The starting design is a 76-residue minibinder with three helices, set against ribosomal RNA small subunit methyltransferase C from Alteromonadaceae. The target sequence may cover just one domain of that protein.

Target: MILSPQSQLLERNIALFDEGQWAFINPSDAYFLDGLKSQEVTVIHQYFDIFAECVRVIPSASFDSRDITSKGFEVSQKVGNHTHIFTPFVALEKSHTDVMISLPKAKTHFQMLLRMAASMVGQNGRIHVVGENKGGIKSAAKLMQQYGATQKVDSARHCSLITVIVEAPHLAFEAEAWIDTNTYAVEGTSWKVASMPGVFSYKELDAGTELLLEKLSTSLSGDVLDFACGAGVIASYIMLKYPHLKLHLTDVSALAIYCSALTLAENQLAATLYAADGLHGMTNKVQHIVTNPPFHTGIKTDYTVTKRFISDAKARLTRGGTMQMVANRFLPYPGLLSEHFQTVYTTAQTSQFSVYQATL

Starting design: MARRSSSERQREQRERAIEIARSLAKKAARRGGGDEEGIEQAMLEELKRRGISLTPAMIKFFLKLIRLQAKRAKRR

Co-folded model of the target and the binder:
């Protein structure tokens, strides 16, 4: 097991952690924290994969969407001196002296995490950010300057470590301020979708998802899984159009699970939500999978994750079951799907996307 | 308006002061990280000489950075 480049930079600066009350937001691997096991540390995870690796005894978590309120949810486990929390957000105030953020991909997601961290440390507390140099660290540093004095601490392994000393008086974090609710309409169905920074297709209906819904199979029956559900766009549409189907939603992201619960509630719907790393820890079978999976863009040279997903998806389908998915048209999905499915059709195609239907 | 507000000028002044203090902290750490109280005094005198004012929290953090840099250098 190997530390990520970001965690190698943190290990290089291990003396930084000698003093203070530390929290980590979205650590990039499960292993750096072993160097801090004598210290009480709070670890906030918005992603279930690293959370599950850290706690090791929780392979997945399930939620009735009706039990998730505006206050969010927490799945918490103490491991030695570390408290691991899987949650969309925390509303802790002046609870820590120092917060370490792993830089997220989206600028608005980082803005939300900064505000949350600022509330956690309060005035004169420190927010630290570790991220890849090519991942927007200069833009992140500029955003940090809005909170106070900002200093680059170190760089190595193509990563940078930056700290801001919070100058402003107490800043509250209010999750409601970060929720955006939009109305979408596709094929005669109109519905509301709640989203937050860091959730796929935040504030917008993704063009690939829209195509998938326009060409949605008319023969769905029984149990249907919305894999990588995001804000619950696909599942909520299906439930409104076919109210007798039983929907299951899964995502690795706590923000996605939370937004999906809000989306369902906005449309007078309810479903079971699952937090999991891919399909790990999920054993129930479904008749259909409908998905806009997160790896249809950018991956050109190694399809190991995609092949694993397709194999796992096959294992979760009943005999004669189907998967309908949208993906980047330039990726070799027809061939990959044909390794596991009896028939594969392209049911729609644009210059950028293809919709595939695969039948066992 | 092209004019910066009083608040913006204070932020910019602090940012410049921090950059200078960081540079001074690096130089002090390279010269000899064994006398942390001597390094602190030298840094405070240099900041005062230049008319740079940092909050106690900023000073404490920059001293921590000097110690961190010294510890990295001693670890080979």
């Amino acid at each position: 097991m190997i530390l990520s480049p970001q965690s190698q930079l943190l290990e290089r600066n291990i003396a930084l952690f000698d003093e203070g009350q530390w929290a980590f937001i979205n650590p990039s691997d499960a292993y750096f924290l072993d160097g801090l096991k004598s210290q009480e540390v709070t670890v906030i995870h918005q992603y279930f994969d690293i959370f599950a690796e850290c706690v090791r005894v929780i392979p997945s978590a399930s939620f009735d969407s009706r039990d998730i309120t505006s206050k969010g949810f927490e799945v918490s486990q103490k491991v030695g001196n570390h408290t691991h929390i899987f949650t969309p957000f925390v509303a802790l105030e002046k609870s820590h002296t120092d917060v370490m953020i792993s830089l997220p991909k989206a600028k608005t997601h980082f803005q939300m995490l900064l505000r949350m961290a600022a509330s956690m440390v309060g005035q004169n507390g420190r927010i630290h950010v570790v991220g890849e140099n090519k991942g927007g660290i200069k833009s992140a540093a500029k955003l940090m300057q809005q909170y106070g004095a900002t200093q680059k601490v170190d760089s190595a392994r193509h990563c940078s470590l930056i700290t801001v000393i919070v100058e402003a008086p107490h800043l509250a974090f209010e999750a409601e301020a970060w929720i955006d609710t939009n109305t979408y309409a596709v094929e005669g169905t109109s519905w509301k979708v709640a989203s937050m920074p860091g959730v796929f297709s935040y504030k917008e209906l993704d063009a690939g998802t829209e195509l998938l819904l326009e060409k949605l199979s008319t023969s769905l029956s029984g149990d249907v899984l919305d894999f990588a559900c995001g804000a619950g766009v696909i599942a909520s549409y299906i439930m409104l159009k076919y109210p007798h189907l039983k929907l299951h939603l899964t995502d690795v992201s706590a923000l996605a699970i939370y937004c999906s619960a809000l989306t369902l509630a906005e449309n007078q719907l309810a479903a079971t939500l699952y937090a999991a790393d891919g399909l790990h820890g999920m054993t129930n079978k479904v008749q259909h999978i409908v998905t806009n999976p997160p790896f249809h863009t950018g991956i050109k040279t190694d399809y190991t994750v995609t092949k694993r997903f397709i194999s796992d998806a096959k294992a979760r389908l009943t005999r004669g079951g189907t998967m309908q998915m949208v993906a980047n048209r330039f990726l070799p999905y027809p061939g990959l799907l044909s390794e596991h499915f009896q028939t594969v059709y392209t049911t729609a195609q644009t210059s950028q996307f293809s919709v595939y239907q695969a039948t066992l | 308006m092209a004019r910066r507000s009083s608040s913006e000028r204070q932020r910019e002044q602090r940012e410049r002061a921090i950059e200078i203090a960081r540079s001074l902290a690096k130089k002090a750490a390279r010269r000899g990280g064994g006398d942390e109280e001597g390094i602190e005094q030298a840094m405070l005198e240099e900041l005062k000489r230049r008319g740079i004012s940092l909050t106690p929290a900023m000073i404490k953090f920059f001293l921590k950075l000097i110690r961190l840099q010294a510890k990295r250098a001693k670890r080979r």

Every structure and binding outcome here is a computer prediction, and none has been measured.

Helix 3 makes most of the contact. Its Ala57, Met58, Phe61, Phe62 and Leu65 lie on the target's strands, while Lys64, Leu68, Lys71 and Arg72 meet a helical patch around the target's Asn13, Ala15 and Leu16. Helix 1 reaches the target through Arg14, Ile18 and Arg22. Each mutant is compared with the parent sequence, meaning the best design at that point.

The first mutant carries E15K, F61L and R72Y. Glu15 has no stable contact, Phe61 rests on the target's Arg126, Thr163 and Ile165, and Arg72 bonds to the target's Asn13 and Asp154. This is a poorer predicted binder, and the model cannot place it reliably. Losing the aromatic ring or the Asp154 salt bridge could be responsible.

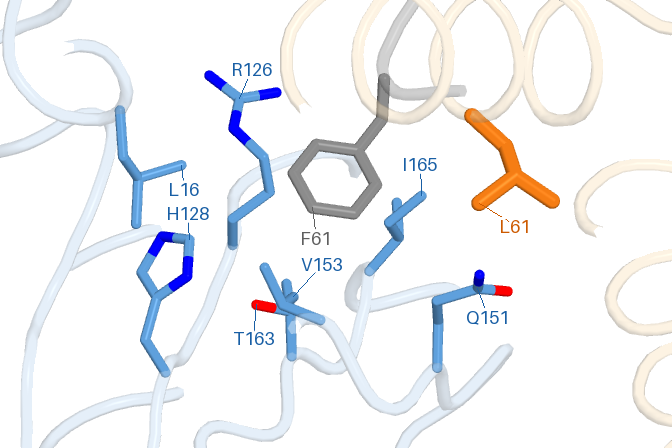
F61L is overlaid on the parent pose near target Arg126, Thr163 and Ile165, with the old side chain gray, the new one orange and target residues blue. Here and below, any dashes link polar atoms that lie close in one sampled model; the text goes by what most predictions agree on, which may be fewer bonds.

R22K and K71R swap one basic residue for another. Arg22 hydrogen-bonds to the backbone of target Lys152, and Lys71 touches target Ala15 and pairs with Asp18. The calculation has no real preference, so the parent sequence stays. Arg71 keeps the lysine's contacts, while Lys22 only grazes target Gln151, suggesting that the backbone hydrogen bond is dispensable.

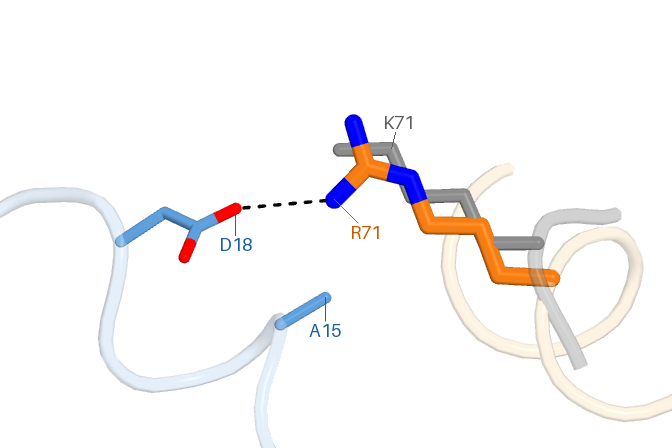
K71R is shown beside target Ala15 and Asp18.

I18E and R22H alter helix 1, where Ile18 lies against target Gln151 and Arg22 bonds to target Lys152. The mutant is less likely to bind, by the model, and has no dependable pose. A charged group may be a poor substitute for the nonpolar side chain at 18, though the histidine could contribute.

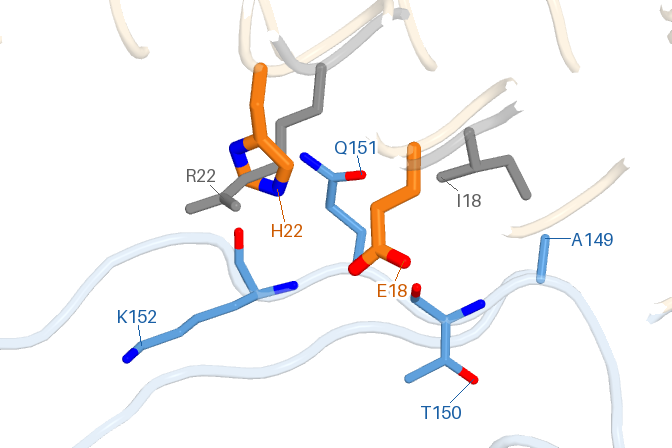
I18E and R22H are overlaid on the parent pose near target Gln151 and Lys152.

I18F and M58H replace the same isoleucine and the methionine that covers target Ala149 and Ile165. The modelled interface improves, and both changes are carried forward. Phe18 still meets Gln151 and His58 sits on Ile165. Flat rings may fit the strand surface better, but no new partner appears and neither change can be credited alone.

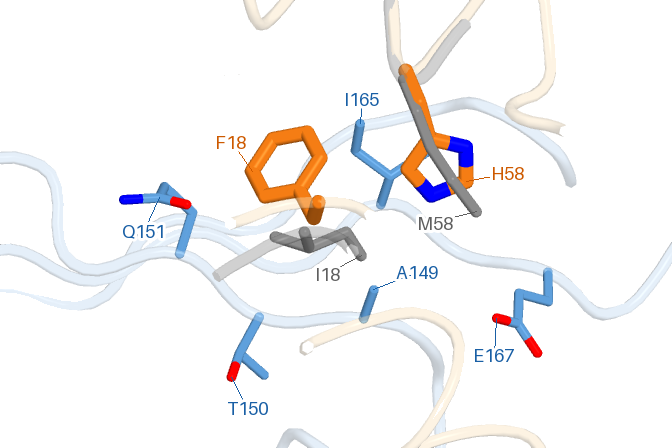
M58H and I18F are shown with target Ala149, Gln151 and Ile165.

Next come R22E, K60R and L68V. Arg22 now only brushes target Lys152, Lys60 has no lasting partner, and Leu68 sits against target Asn13, Ala15 and Leu16. The calculation favors this mutant, which becomes the parent sequence. Val68 keeps the leucine's partners, while Glu22 and Arg60 hold no contact. Elsewhere, Arg14 and His58 settle onto target Ala149, and Phe62 onto target Gln151. The shorter valine may let the binder seat more closely, although the altered charge could also matter.

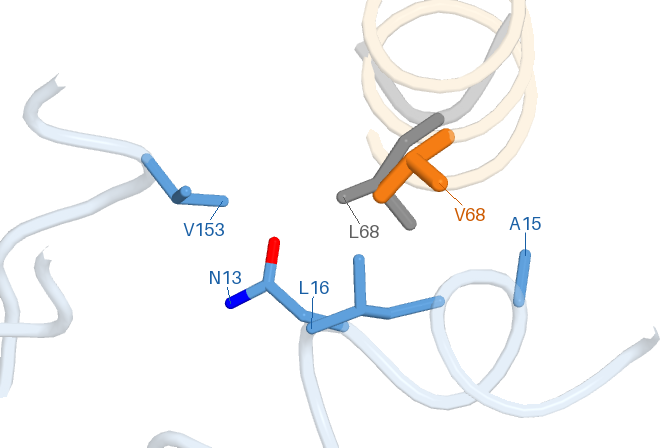
L68V is shown among target Asn13, Ala15, Leu16 and Val153.

Another mutant combines F18N, V68I and Q69E. Phe18 lightly touches target Gln151 and Lys152, Val68 occupies the helical patch, and Gln69 grazes target Val153. It is a far poorer predicted binder, with no trustworthy placement. The lost ring, extra branched bulk at 68 and a new charge near a nonpolar residue are all plausible causes.

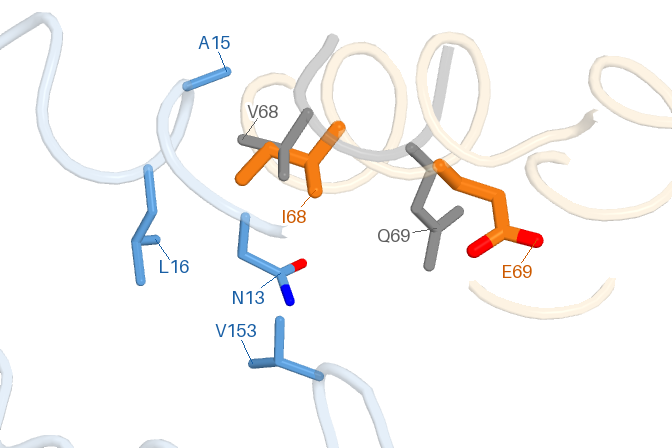
V68I and Q69E are shown with target Asn13, Ala15, Leu16 and Val153.

E8G and A17G change helix 1 residues that make no sustained contact with the target. Predicted binding is about the same, and neither change is kept. The glycines also stay clear of the target. Glycine tends to loosen a helix, but any such cost does not show here.

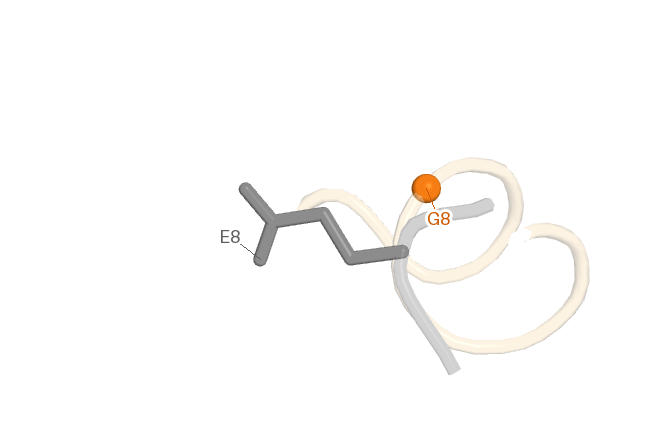
E8G is shown with no target residue near enough to draw.

R14H, F18S and F61D all fall opposite the strands. Arg14 rests on target Ala149, Phe18 skims Gln151 and Lys152, and Phe61 lies across target Arg126, Gln151, Thr163 and Ile165. The calculation strongly disfavors the mutant and finds no reliable pose. Pressing a small, charged aspartate into the space a ring filled is probably costly, and the helix 1 changes may add to that.

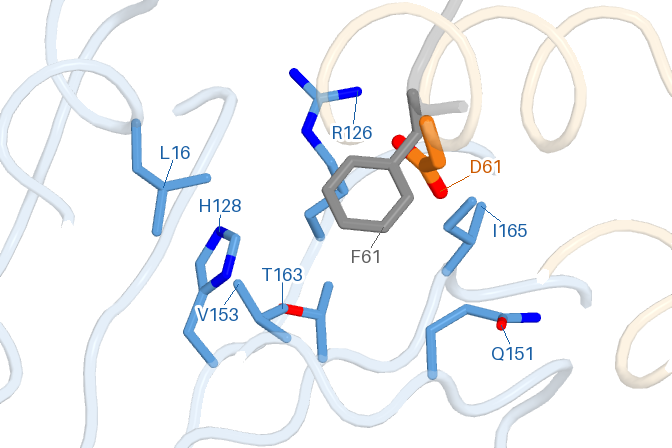
F61D is overlaid on the parent pose among target Arg126, Gln151, Thr163 and Ile165.

M43F, K71V and R76E follow. Met43 in helix 2 and the terminal Arg76 have no stable target partner, while Lys71 touches target Ala15 and pairs with Asp18. This mutant is far more likely to bind, by the model, and becomes the parent sequence. Glu76 forms a salt bridge with target Arg12, Val71 keeps only the Ala15 contact, and Phe43 stays off the interface. Phe61 gains target Val153, while Arg72 stops packing against target Asp154 but keeps their salt bridge. An acidic end plausibly suits Arg12 better than a basic one, though valine packing or an effect of Phe43 on the fold may share the credit.

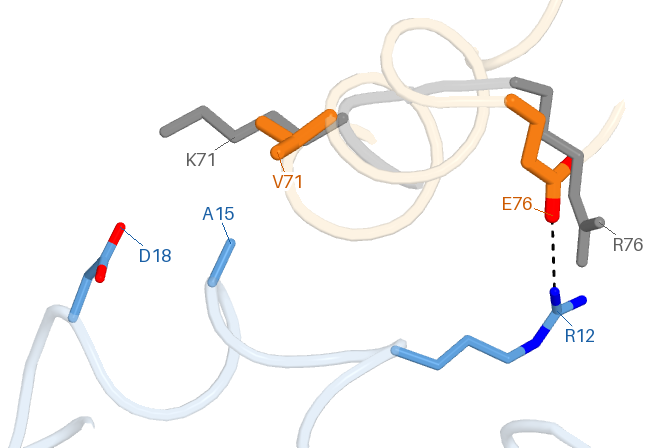
K71V and R76E are shown with target Arg12, Ala15 and Asp18.

R14A and T55V change the arginine lying on target Ala149 and a loop threonine with no regular contact. The mutant is about as likely to bind, by the model, and is not kept. The pose shifts, leaving Ala14 and Val55 with only glancing contacts. The binder's Ser7 and Arg11 hydrogen-bond to the backbone of target Glu167 and Gln145, while Ala57, Phe61 and Phe62 each lose some packing. The gains and losses appear to cancel.

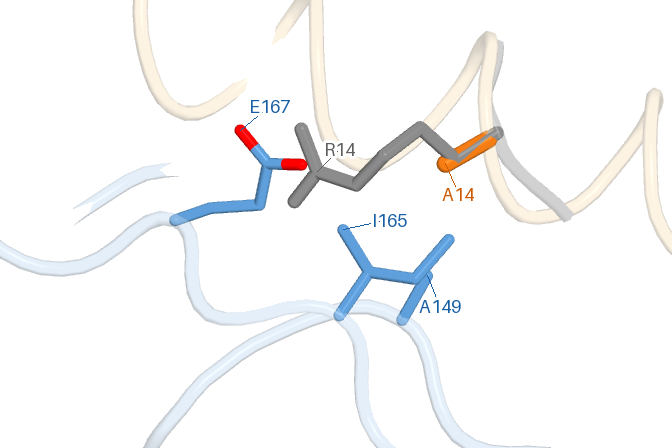
R14A is shown near target Ala149, Ile165 and Glu167, with the parent overlaid on the new pose.

E8G and R14A return alongside L44E. Of the old residues, only Arg14 touches the target, at Ala149. The result is a poorer predicted binder. Ala14 scarcely reaches Ala149, and Gly8 and Glu44 make no stable contact. Since the first two changes are tolerated in other mutants, suspicion falls on L44E, which may disturb the binder's own packing around helix 2.

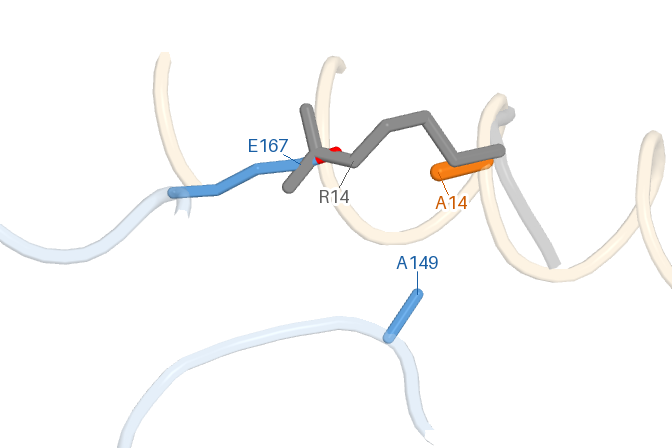
R14A is shown near target Ala149 and Glu167, with the parent overlaid on the new pose.

E15G and R67K affect Glu15, which has no target partner, and Arg67, which just reaches target Glu19. Predicted binding is essentially unchanged, and the parent sequence stands. Neither new residue holds a contact, so both positions look peripheral.

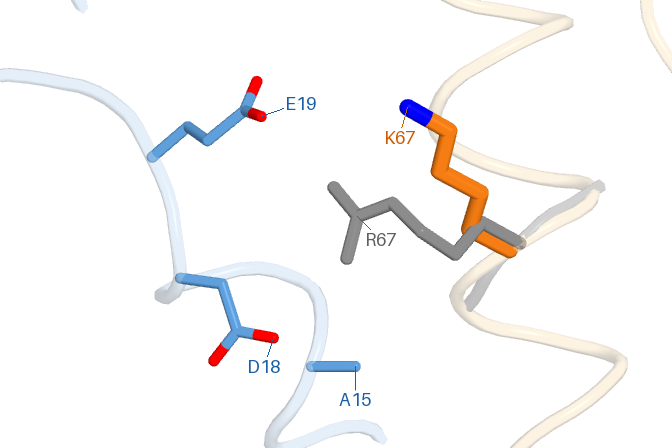
R67K is shown with target Ala15, Asp18 and Glu19.

In the mutant with A17G, K26Q and A57E, the only replaced residue on the interface is Ala57, which sits against target Asn124. The modelled interface deteriorates. Glu57 still meets Asn124 and the other two remain clear, so the contacts do not explain the result. A larger, charged side chain may be awkward at 57.

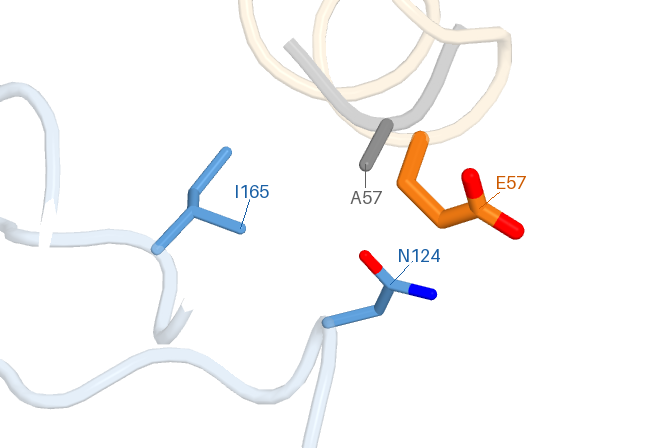
A57E is shown beside target Asn124 and Ile165.

E15K, A57G and E76A replace the unengaged Glu15, the alanine on target Asn124 and the glutamate paired with target Arg12. The mutant is much less likely to bind, by the model. Both contacts vanish and the binder shifts, with Phe61 losing target Val153 and Thr163. Its Arg11 takes over from Arg14 on target Ala149, which Lys15 also grazes. Releasing contacts at both ends of helix 3 may let it slide.

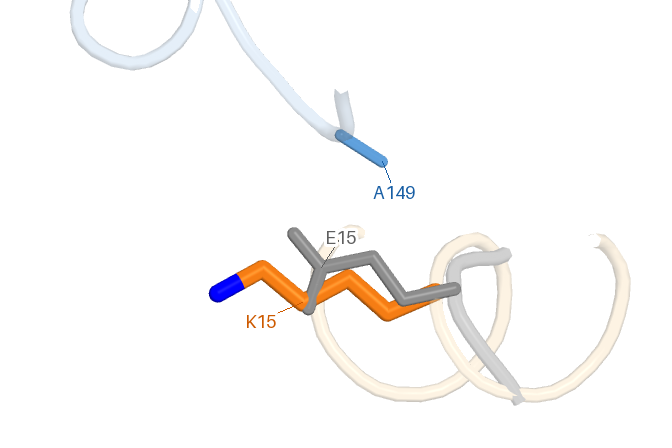
E15K is shown near target Ala149, with the parent overlaid on the new pose.

H58Y, F61D and V68T run along helix 3. His58 covers target Ala149 and Ile165, Phe61 spans target Arg126, His128, Val153, Thr163 and Ile165, and Val68 sits on the helical patch. This is a far poorer predicted binder that the model cannot place with confidence. Aspartate at 61 is again a likely cause, although a larger ring at 58 or a hydroxyl at 68 may also fit badly.

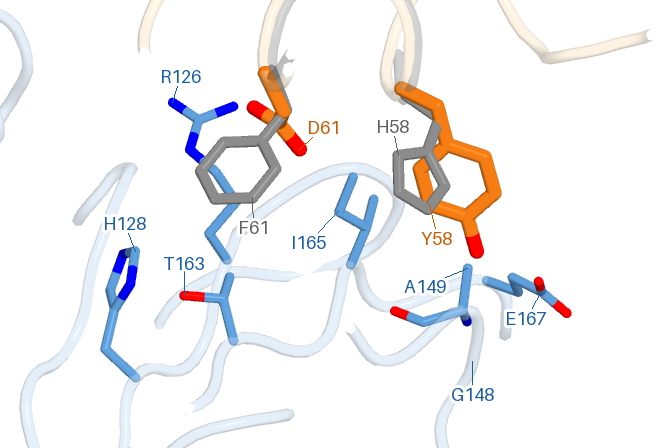
F61D and H58Y are overlaid on the parent pose near target Arg126, His128, Ala149 and Ile165.

F62Y, K64Y and E76S come together. Phe62 rests on target Gln151, Lys64 hydrogen-bonds to the backbone of target Leu16 and Glu19, and Glu76 pairs with target Arg12. The calculation disfavors the mutant. Tyr64 keeps the Leu16 bond and spreads onto target Arg126 and His128, and Arg72 gains contact with target Val153 and Asp154. However, Tyr62 makes only light contact, the Arg12 salt bridge disappears, and Phe61 and Val68 lose some packing. The new contacts apparently fail to make up for these losses.

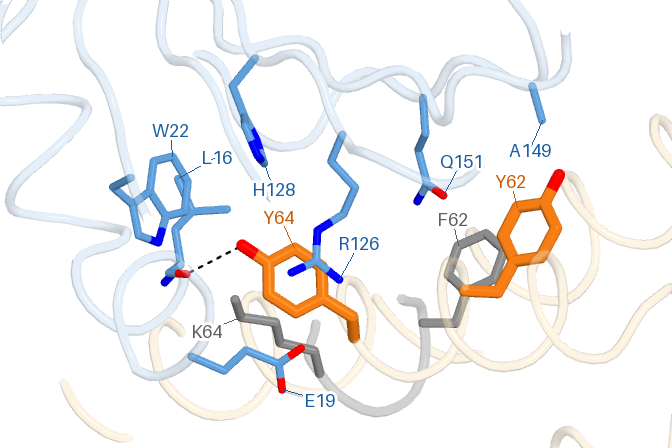
K64Y and F62Y are shown with target Leu16, Glu19, Arg126, His128 and Gln151.

E19K and A57E change the binder's Glu19, which has no stable contact, and the alanine against target Asn124. The mutant is a poorer predicted binder, even though Glu57 now forms a salt bridge with target Arg126 in place of the Asn124 contact. Every mutant that replaces Ala57 is disfavored, suggesting that alanine suits this spot, although none changes it alone.

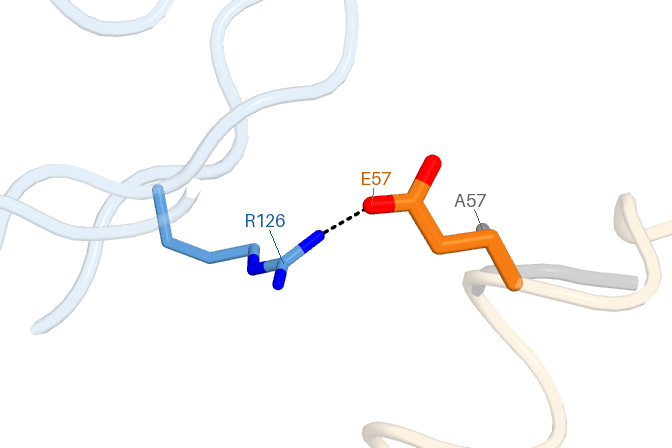
A57E is shown beside target Arg126, with the parent overlaid on the new pose.

The best design overall carries I18F, R22E, M43F, M58H, K60R, L68V, K71V and R76E. It is a far better predicted binder than the starting design, and its interface is modelled with confidence.

Final design: MARRSSSERQREQRERAFEIAESLAKKAARRGGGDEEGIEQAFLEELKRRGISLTPAHIRFFLKLIRVQAVRAKRE

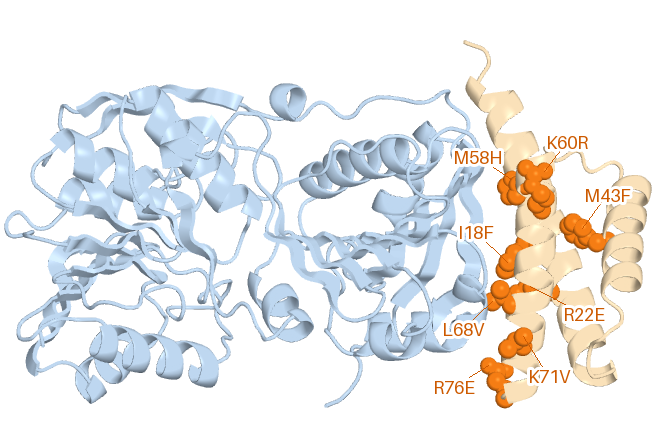
The final complex is shown with the target pale blue, the binder pale orange and the side chains that differ from the start as orange spheres.

Against this target, the predictions favor a helix with a mostly nonpolar face that bridges the strands and the helical patch. On the strands, that means phenylalanine at binder position 61, over target Arg126, His128, Val153, Thr163 and Ile165, flanked by the binder's small Ala57 and by His58, Phe62 and Leu65. Helix 1 adds a nonpolar residue at 18 beside target Gln151. On the helical patch, the favored design has compact valines at 68 and 71. Polar links complete the interface: Lys64 to the backbone of target Leu16 and Glu19, Arg72 to target Asn13 and Asp154, and an acidic residue at 76 to target Arg12.

The predictions disfavor mutants that remove the ring at 61, put a polar residue at 18, replace Ala57 with glycine or glutamate, place an acid at 44 or give up Glu76. Binder positions 8, 14, 15, 17, 55 and 67 each tolerate at least one substitution. Because the changes always come in groups, each of these single-position preferences is an inference.